The target is a type II toxin-antitoxin system mRNA interferase toxin of the RelE/StbE family, from Cyanophyceae.

Target sequence: MSYEIGFKPSALKEIRKLDEFTRQGIISEIELLADNPRPDGCKKLKGESNLYRIRVLGNYRVVYEIQDRKLIVTVVKVGHRRDVYR

Starting nanobody, numbered sequentially along the chain: DVQLVESGGGLVQPGGSLRLSCAYSGSISNIRSMDWYRQAPGKERELVAGIGKSTTNYADSTNYADSVKGRFTISRDSAKNTVYLQMNSLKPEDTAVYYCNANVDTADGEYDYWGQGTQVTVSS

Predicted starting complex, target first:
Amino acid sequence: MSYEIGFKPSALKEIRKLDEFTRQGIISEIELLADNPRPDGCKKLKGESNLYRIRVLGNYRVVYEIQDRKLIVTVVKVGHRRDVYR
Amino acid sequence: DVQLVESGGGLVQPGGSLRLSCAYSGSISNIRSMDWYRQAPGKERELVAGIGKSTTNYADSTNYADSVKGRFTISRDSAKNTVYLQMNSLKPEDTAVYYCNANVDTADGEYDYWGQGTQVTVSS
């Protein structure tokens, strides 16, 4: 069962700021969430409903929401780990 | 608990080289990435270089601040539980206290451990 991948406008803006290598690596990892929205090593964020995080390229994070009933993954934030949990 | 001990700082002339080491110990199986940060007087602590794994990829990836790309290299020797920062072509602007950081997964998210720092001074 495949999920549709959506992005908040602010997450797209964050992705656009990244250099090409980082952006390609992050997009590649996000696409894998369509087939498995809860890969091994993902973390559910405490205090937030259905928000999850994966690590990309060591120091980058992708924060996303899963709506299982609708089969939708929405990318909420993308950035370096220093910035992403604000 | 993770313990981090930096070494290798010192005084060096512009154009010179230093290698920083960060030995890590304790509950190291949860370490997902390790970073070097630096803080110059009057400035905020900034990321210099990092090494770590993606959630879906087992190989280490490296990243660098633009100001050090091509001059600094981060590496890890897992047999020695040590992360290195090789610093070449040093400039006075590289003068700072350098801190080792280990980022671990926890039940609630992630947590950072920090070393005490090692001074690097580049003076003409």
């Amino acid at each position: 069962m495949s999920y549709e991948i959506g992005f908040k406008p602010s997450a797209l803006k964050e992705i656009r700021k990244l250099d090409e290598f980082t952006r390609q690596g992050i997009i590649s990892e996000i696409e894998l969430l369509a087939d498995n929205p809860r890969p091994d090593g993902c973390k559910k964020l405490k205090g937030e409903s259905n928000l999850y995080r994966i690590r990309v390229l060591g120091n980058y994070r992708v924060v996303y929401e899963i709506q299982d009933r609708k089969l939708i993954v929405t990318v909420v934030k993308v950035g370096h780990r220093r910035d992403v949990y604000r | 608990d993770v313990q981090l001990v930096e070494s290798g700082g010192g005084l060096v002339q512009p154009g010179g080289s230093l290698r920083l080491s960060c030995a890590y110990s304790g509950s190291i199986s949860n370490i997902r990435s390790m970073d070097w940060y630096r803080q110059a007087p009057g400035k905020e602590r900034e990321l210099v270089a990092g090494i770590g794994k993606s959630t879906t990829n087992y190989a280490d990836s490296t990243n660098y601040a633009d100001s050090v790309k091509g001059r600094f290299t981060i590496s890890r020797d897992s047999a020695k539980n040590t992360v290195y920062l090789q610093m070449n072509s040093l400039k006075p602007e590289d003068t700072a206290v350098y801190y080792c950081n280990a980022n671990v997964d926890t039940a609630d998210g992630e947590y950072d451990y920090w070393g005490q720092g090692t001074q690097v001074t580049v003076s003409s």

All structures and binding outcomes here are predictions from modeled complexes, not measurements.

## Round 1: CDR1 and CDR2

The nanobody mutations D35K/G52N were predicted to destabilize the complex severely. Asp35 had formed a salt bridge with target Arg81 and a hydrogen bond with target Asn59, while Gly52 only grazed target Gly58. The variant had no reliable pose. Lysine may have repelled Arg81, or asparagine may have crowded a tight spot. The starting sequence remained the working design.

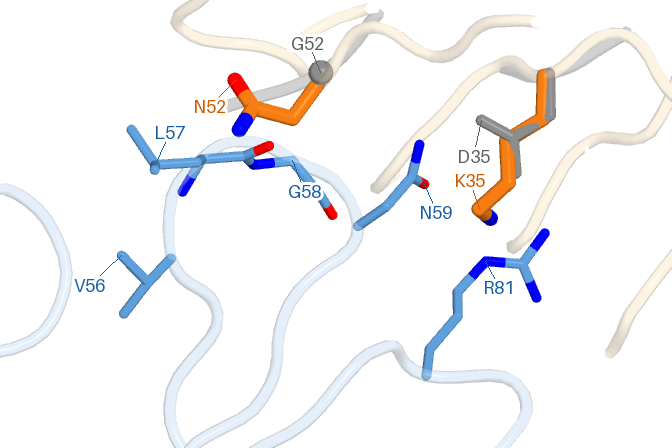
D35K/G52N on the earlier pose near target Gly58, Asn59 and Arg81, with old side chains gray, new ones orange and target residues blue. Here and below, any dashes link polar atoms that lie close in one sampled model; some don't hold up in repeat predictions, and the text doesn't count them.

## Round 2: CDR2 and CDR3

S54P/D105S was far inferior by the score and was dropped. Binder Ser54 had rested against target Val56 and hydrogen-bonded to the backbone of Leu57. Binder Asp105 had packed on target Lys43 and formed salt bridges with Arg53 and Arg55. No dependable pose emerged, and either change could be responsible: proline lacks a hydroxyl and constrains the loop, while serine cannot balance the arginines' charge.

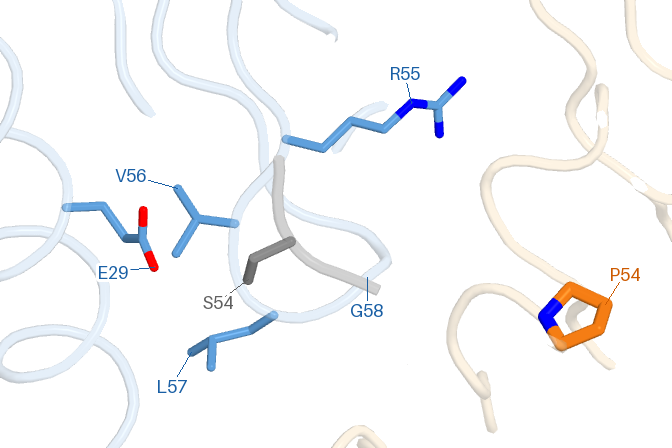
S54P on the earlier pose, beside target Val56 and Leu57.

## Round 3: CDR3

E110W was predicted to diminish binding sharply and was not kept. Binder Glu110 had made salt bridges with target Arg53 and Arg61, and both packed against and hydrogen-bonded to Tyr85. Tryptophan could not be placed with confidence. Aromatic rings can stack on arginine, but a bulky, neutral ring was probably a poor substitute for a carboxylate serving two positive charges.

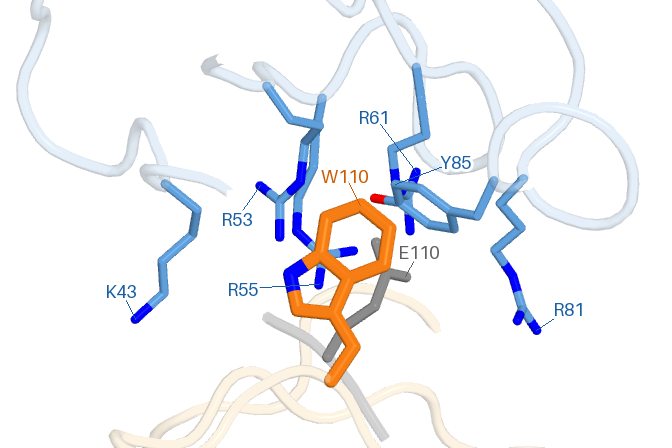
E110W on the earlier pose, among target Arg53, Arg61 and Tyr85.

## Round 4: CDR2 and CDR3

K53S/D112E proved inferior by the score, so the working design stood. Binder Lys53 had only brushed target Arg55 and Gly58, whereas Asp112 had a salt bridge with target Arg81. The variant's pose was uncertain. Glutamate keeps the charge but reaches one carbon farther, which may have spoiled the geometry, though losing the lysine could also have mattered.

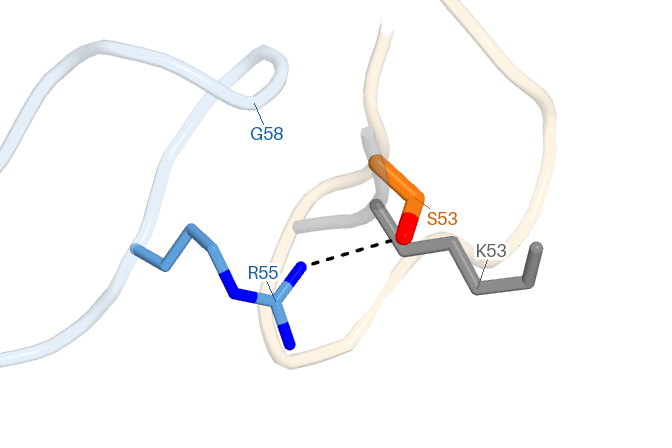
K53S near target Arg55 and Gly58.

## Round 5: All three CDRs

D35F/T55H/T106I left predicted binding about the same. Binder Phe35 traded aspartate's polar bonds for packing on target Gly58, Asn59 and Arg81. Binder Thr55 had packed on target Pro39, Gly41 and Ile54 and made two hydrogen bonds to the Arg55 backbone. His55 kept that packing and reached target Glu29, but lost the backbone-to-backbone bond. Binder Ile106 retained threonine's bond to target Lys43, which came from the main chain.

Elsewhere, binder Tyr37 gained a hydrogen bond to target Arg81, and Ser54 switched its bond from target Leu57 to Glu29. Framework packing on target His80 and Leu57 disappeared. Gains and losses may have canceled, and the mutations were not adopted.

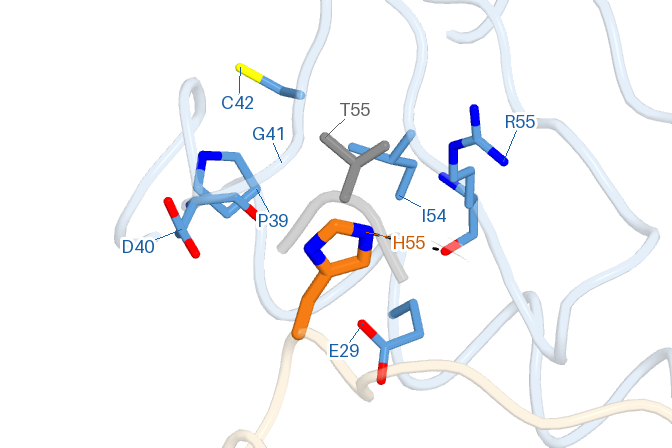
T55H near target Glu29, Pro39, Ile54 and Arg55, with the old binder laid onto the new pose.

## Round 6: CDR3

A large destabilization of the complex was predicted for N103W, which was discarded. Binder Asn103 had hydrogen-bonded to target Arg55 and Arg61 while lying against Arg81. The modeling did not settle on a pose for tryptophan, which lacks the amide oxygen that accepts bonds from arginine and may also have been too large.

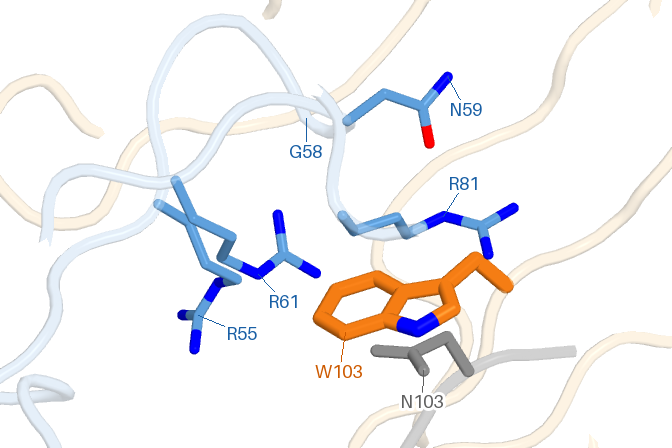
N103W among target Arg55, Arg61 and Arg81.

## Round 7: CDR2 and CDR3

By the score, K53S/S54E/E110I was far inferior, and the working design stayed. The mutations replaced binder Lys53, with its marginal contacts, Ser54, with its bond to target Leu57, and Glu110, with its salt bridges. No trustworthy pose resulted. Isoleucine's inability to pair with target Arg53 and Arg61 was a plausible cause, although the three effects could not be separated.

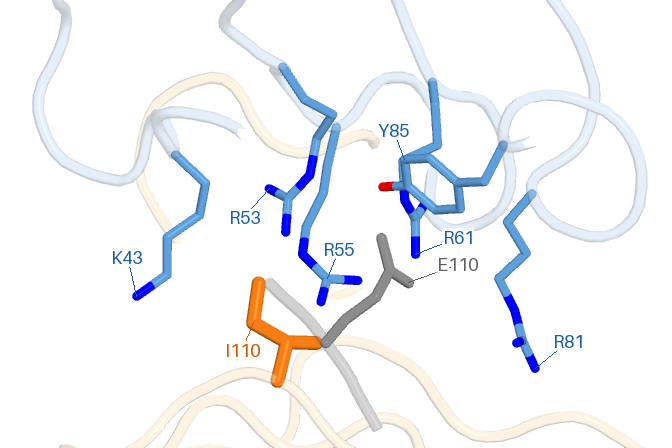
E110I on the earlier pose, facing target Arg53, Arg61 and Tyr85.

## Round 8: CDR3

N101Q/D112A was predicted to diminish binding greatly and was set aside. Both binder positions had engaged target Arg81, Asn101 through a hydrogen bond and Asp112 through a salt bridge. The variant lacked a convincing pose. Lengthening one partner and removing the other's charge may have left that arginine poorly held.

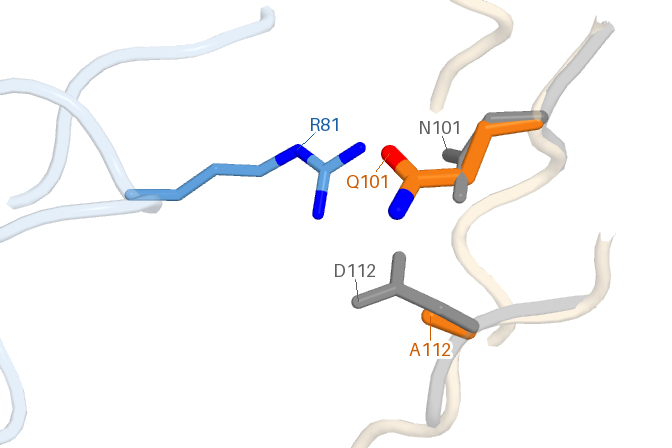
N101Q/D112A on the earlier pose, around target Arg81.

## Round 9: CDR3

N103T came out far inferior by the score and was not retained. Threonine is polar and close to asparagine in size, yet it gave no reliable pose. Since both threonine and tryptophan fared badly, bulk alone was an unlikely explanation. Bonding to target Arg55 and Arg61 probably depended on the reach and shape of the binder's amide.

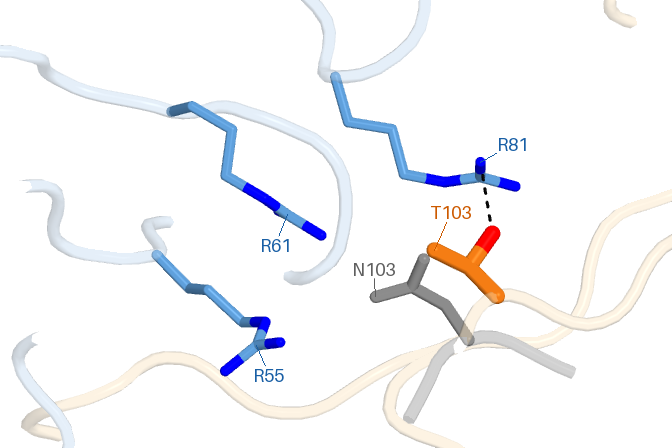
N103T beside target Arg55, Arg61 and Arg81.

## Round 10: CDR3

D105I/E110Y/D112N was predicted to destabilize the complex strongly, leaving the working design unchanged. It neutralized three binder carboxylates that had together paired with target Arg53, Arg55, Arg61 and Arg81, and the pose became uncertain. Tyrosine and asparagine can still form hydrogen bonds, but this basic surface seemed to call for negative charge.

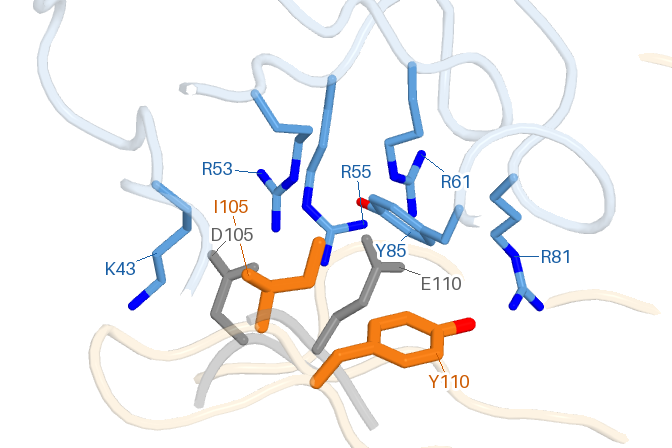
D105I/E110Y on the earlier pose, near target Lys43, Arg53, Arg55 and Arg61.

## Round 11: CDR2

T56Y was predicted to boost binding and became the working design. Binder Thr56 had hydrogen-bonded to target Glu29 and packed on Pro39. Tyr56 bonded to Glu29 through its own backbone and added a hydrogen bond to the backbone of target Asn36. It packed against Glu29, Leu32 and Leu33 on the target's helix, as well as Pro39 and Ile54. The ring probably helped by covering a largely hydrophobic patch beyond threonine's reach.

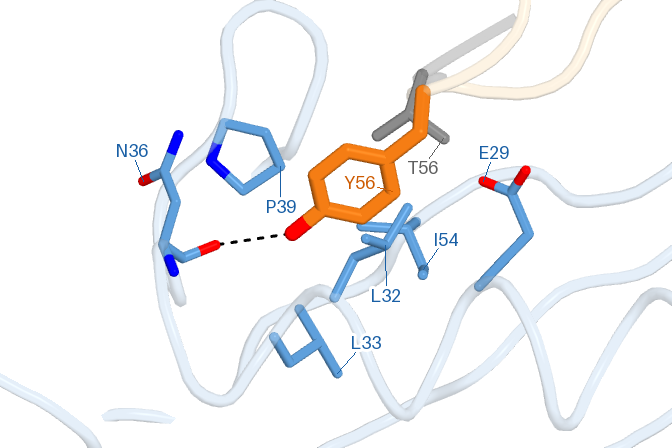
T56Y against target Glu29, Leu32, Leu33, Asn36, Pro39 and Ile54.

## Round 12: CDR2 and CDR3

G52S/G109Q was heavily inferior by the score and was not carried forward. Binder Gly52 had only skimmed target Gly58, and binder Gly109 had hardly met target Lys43 and Arg53. Such faint contacts did not explain why no reliable pose was found. Glycine fits tight spaces and permits unusual backbone angles, so either residue may have supported its loop's shape.

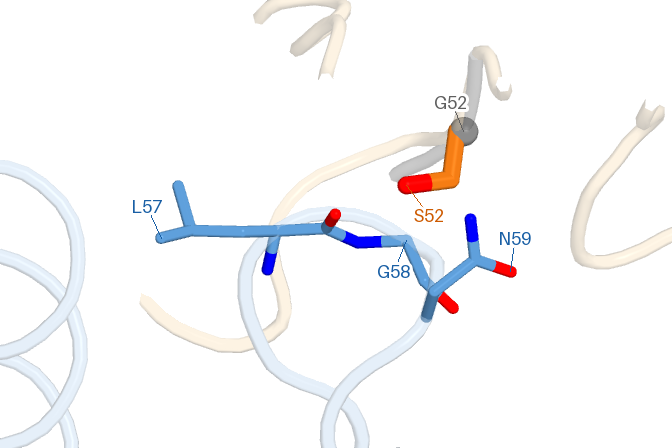
G52S on the earlier pose, next to target Leu57, Gly58 and Asn59.

## Round 13: CDR2

N57T/Y58K was predicted to stabilize the complex substantially, and both mutations joined Tyr56 in the working design. Binder Asn57 had scarcely reached target Glu29, whereas Thr57 hydrogen-bonded to it, as suits a hydroxyl facing a carboxylate. Binder Ser54 also gained packing on Glu29. Neither tyrosine nor lysine at binder position 58 made a steady target contact. The new contacts seemed modest for so large a gain, and neither mutation was tested alone.

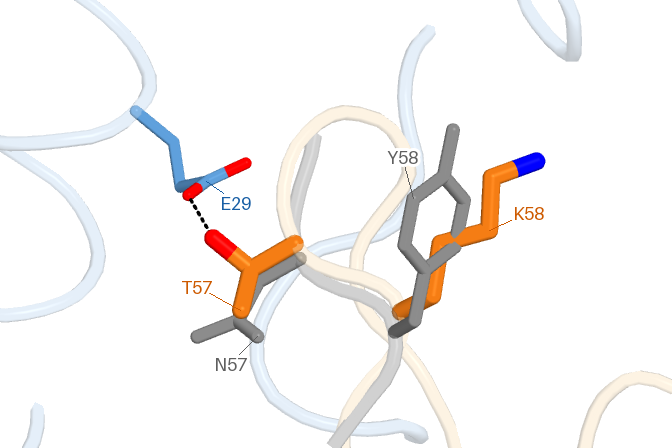
N57T/Y58K near target Glu29.

## Round 14: All three CDRs

S33N/Y56T/T106L was superior by the score and became the working design. Binder Ser33 had only grazed the target, but Asn33 hydrogen-bonded to the backbone of target Gly58. Restoring binder Thr56 gave up most of tyrosine's packing and its bond to target Asn36, leaving a hydrogen bond to Glu29 and packing on Leu32. Binder Leu106 preserved the main-chain bond to target Lys43.

Nearby, binder Ser54 exchanged its packing on target Glu29 for a hydrogen bond to it and lost its bond to Leu57. Binder Thr55 gained packing on target Cys42, and Thr57 on Glu29, while Asp35 lost its bond to target Asn59. The new polar contacts may have offset the missing ring, but the combined result did not show that threonine itself was preferable to tyrosine.

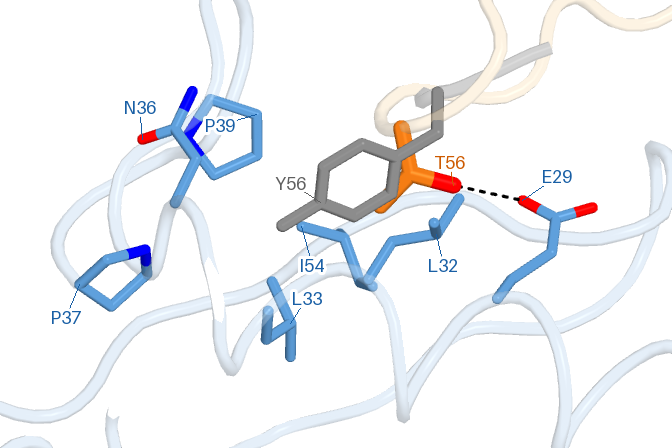
Y56T beside target Glu29, Leu32, Leu33 and Pro39.

## Round 15: CDR3

Predicted binding diminished steeply with E110T, and the mutation was dropped. In the working design, binder Glu110 paired with target Arg53, Arg55 and Arg61 and still engaged Tyr85. Threonine yielded no dependable pose. Small and large neutral replacements had now both fared poorly, suggesting that glutamate's charge, probably along with its reach, was what mattered.

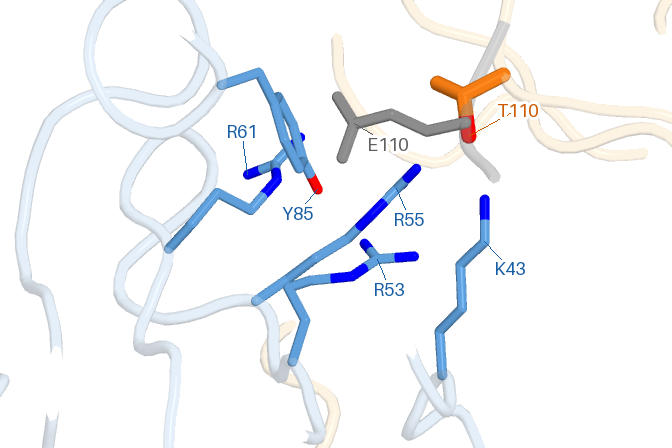
E110T among target Arg53, Arg55, Arg61 and Tyr85.

## Round 16: CDR1 and CDR2

D35P/S54N was predicted to destabilize the complex greatly and was not adopted. Binder Asp35 had held a salt bridge with target Arg81, and Ser54 a hydrogen bond with target Glu29. The variant's pose was unresolved. Since the Phe35 variant had held level without that salt bridge, backbone distortion by proline or a poor fit of Asn54 may have contributed.

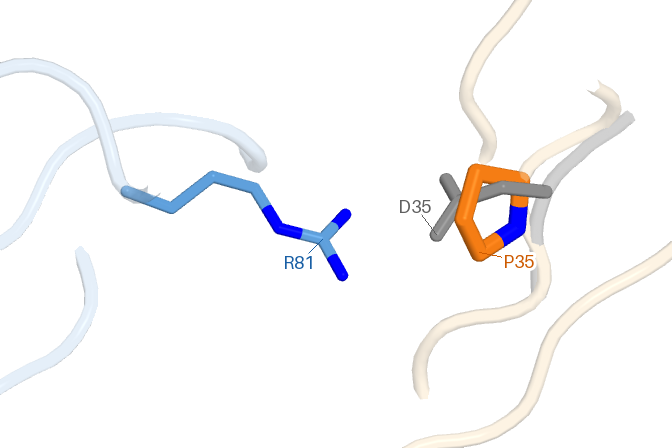
D35P on the earlier pose, near target Arg81.

## The final design and the target's preferences

The best design came from round 14 and carried S33N/N57T/Y58K/T106L relative to the start. It was far superior to the start by the score, with a confidently predicted interface.

Final sequence: DVQLVESGGGLVQPGGSLRLSCAYSGSISNIRNMDWYRQAPGKERELVAGIGKSTTTKADSTNYADSVKGRFTISRDSAKNTVYLQMNSLKPEDTAVYYCNANVDLADGEYDYWGQGTQVTVSS

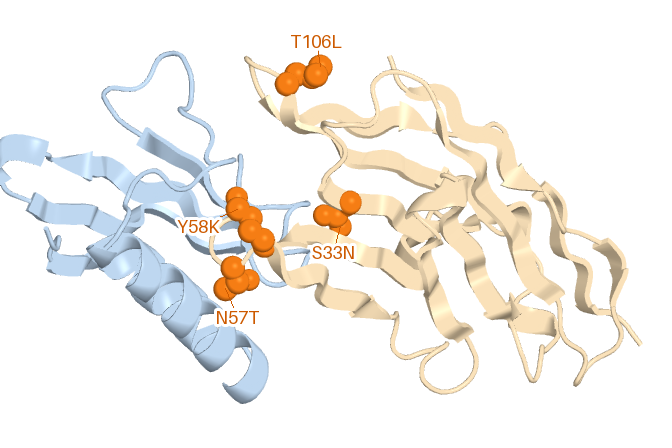
The whole final complex, with the target pale blue, the binder pale orange and side chains that differ from the start as orange spheres.

The predictions favored an acidic CDR3 facing the target's arginines. Single mutations gave the clearest support to binder Glu110, which spanned target Arg53, Arg55 and Arg61, and to the compact amide of Asn103, which bonded to Arg55. Binder Asp105 also paired with target Arg53 and Arg55, and Asp35 and Asp112 with Arg81, though these aspartates were only changed in combinations. Binder position 106 bonded through its backbone and accommodated threonine, isoleucine or leucine.

In CDR2, the models favored small hydroxyl side chains around target Glu29, supplied by binder Ser54, Thr56 and Thr57, with Thr55 bonded to the backbone of target Arg55. Tyrosine at position 56 offered an alternative that covered target Leu32 and Leu33. In the final model, binder Asn33, Lys58 and framework Asn63 also bonded to the target backbone, at Gly58, Asp40 and Leu57 respectively.

The predictions argued against neutralizing binder Glu110 or replacing Asn103. With less certainty, they also disfavored lysine or proline at binder position 35 and changes to Ser54, Asp105, Asp112 or the glycines at 52 and 109.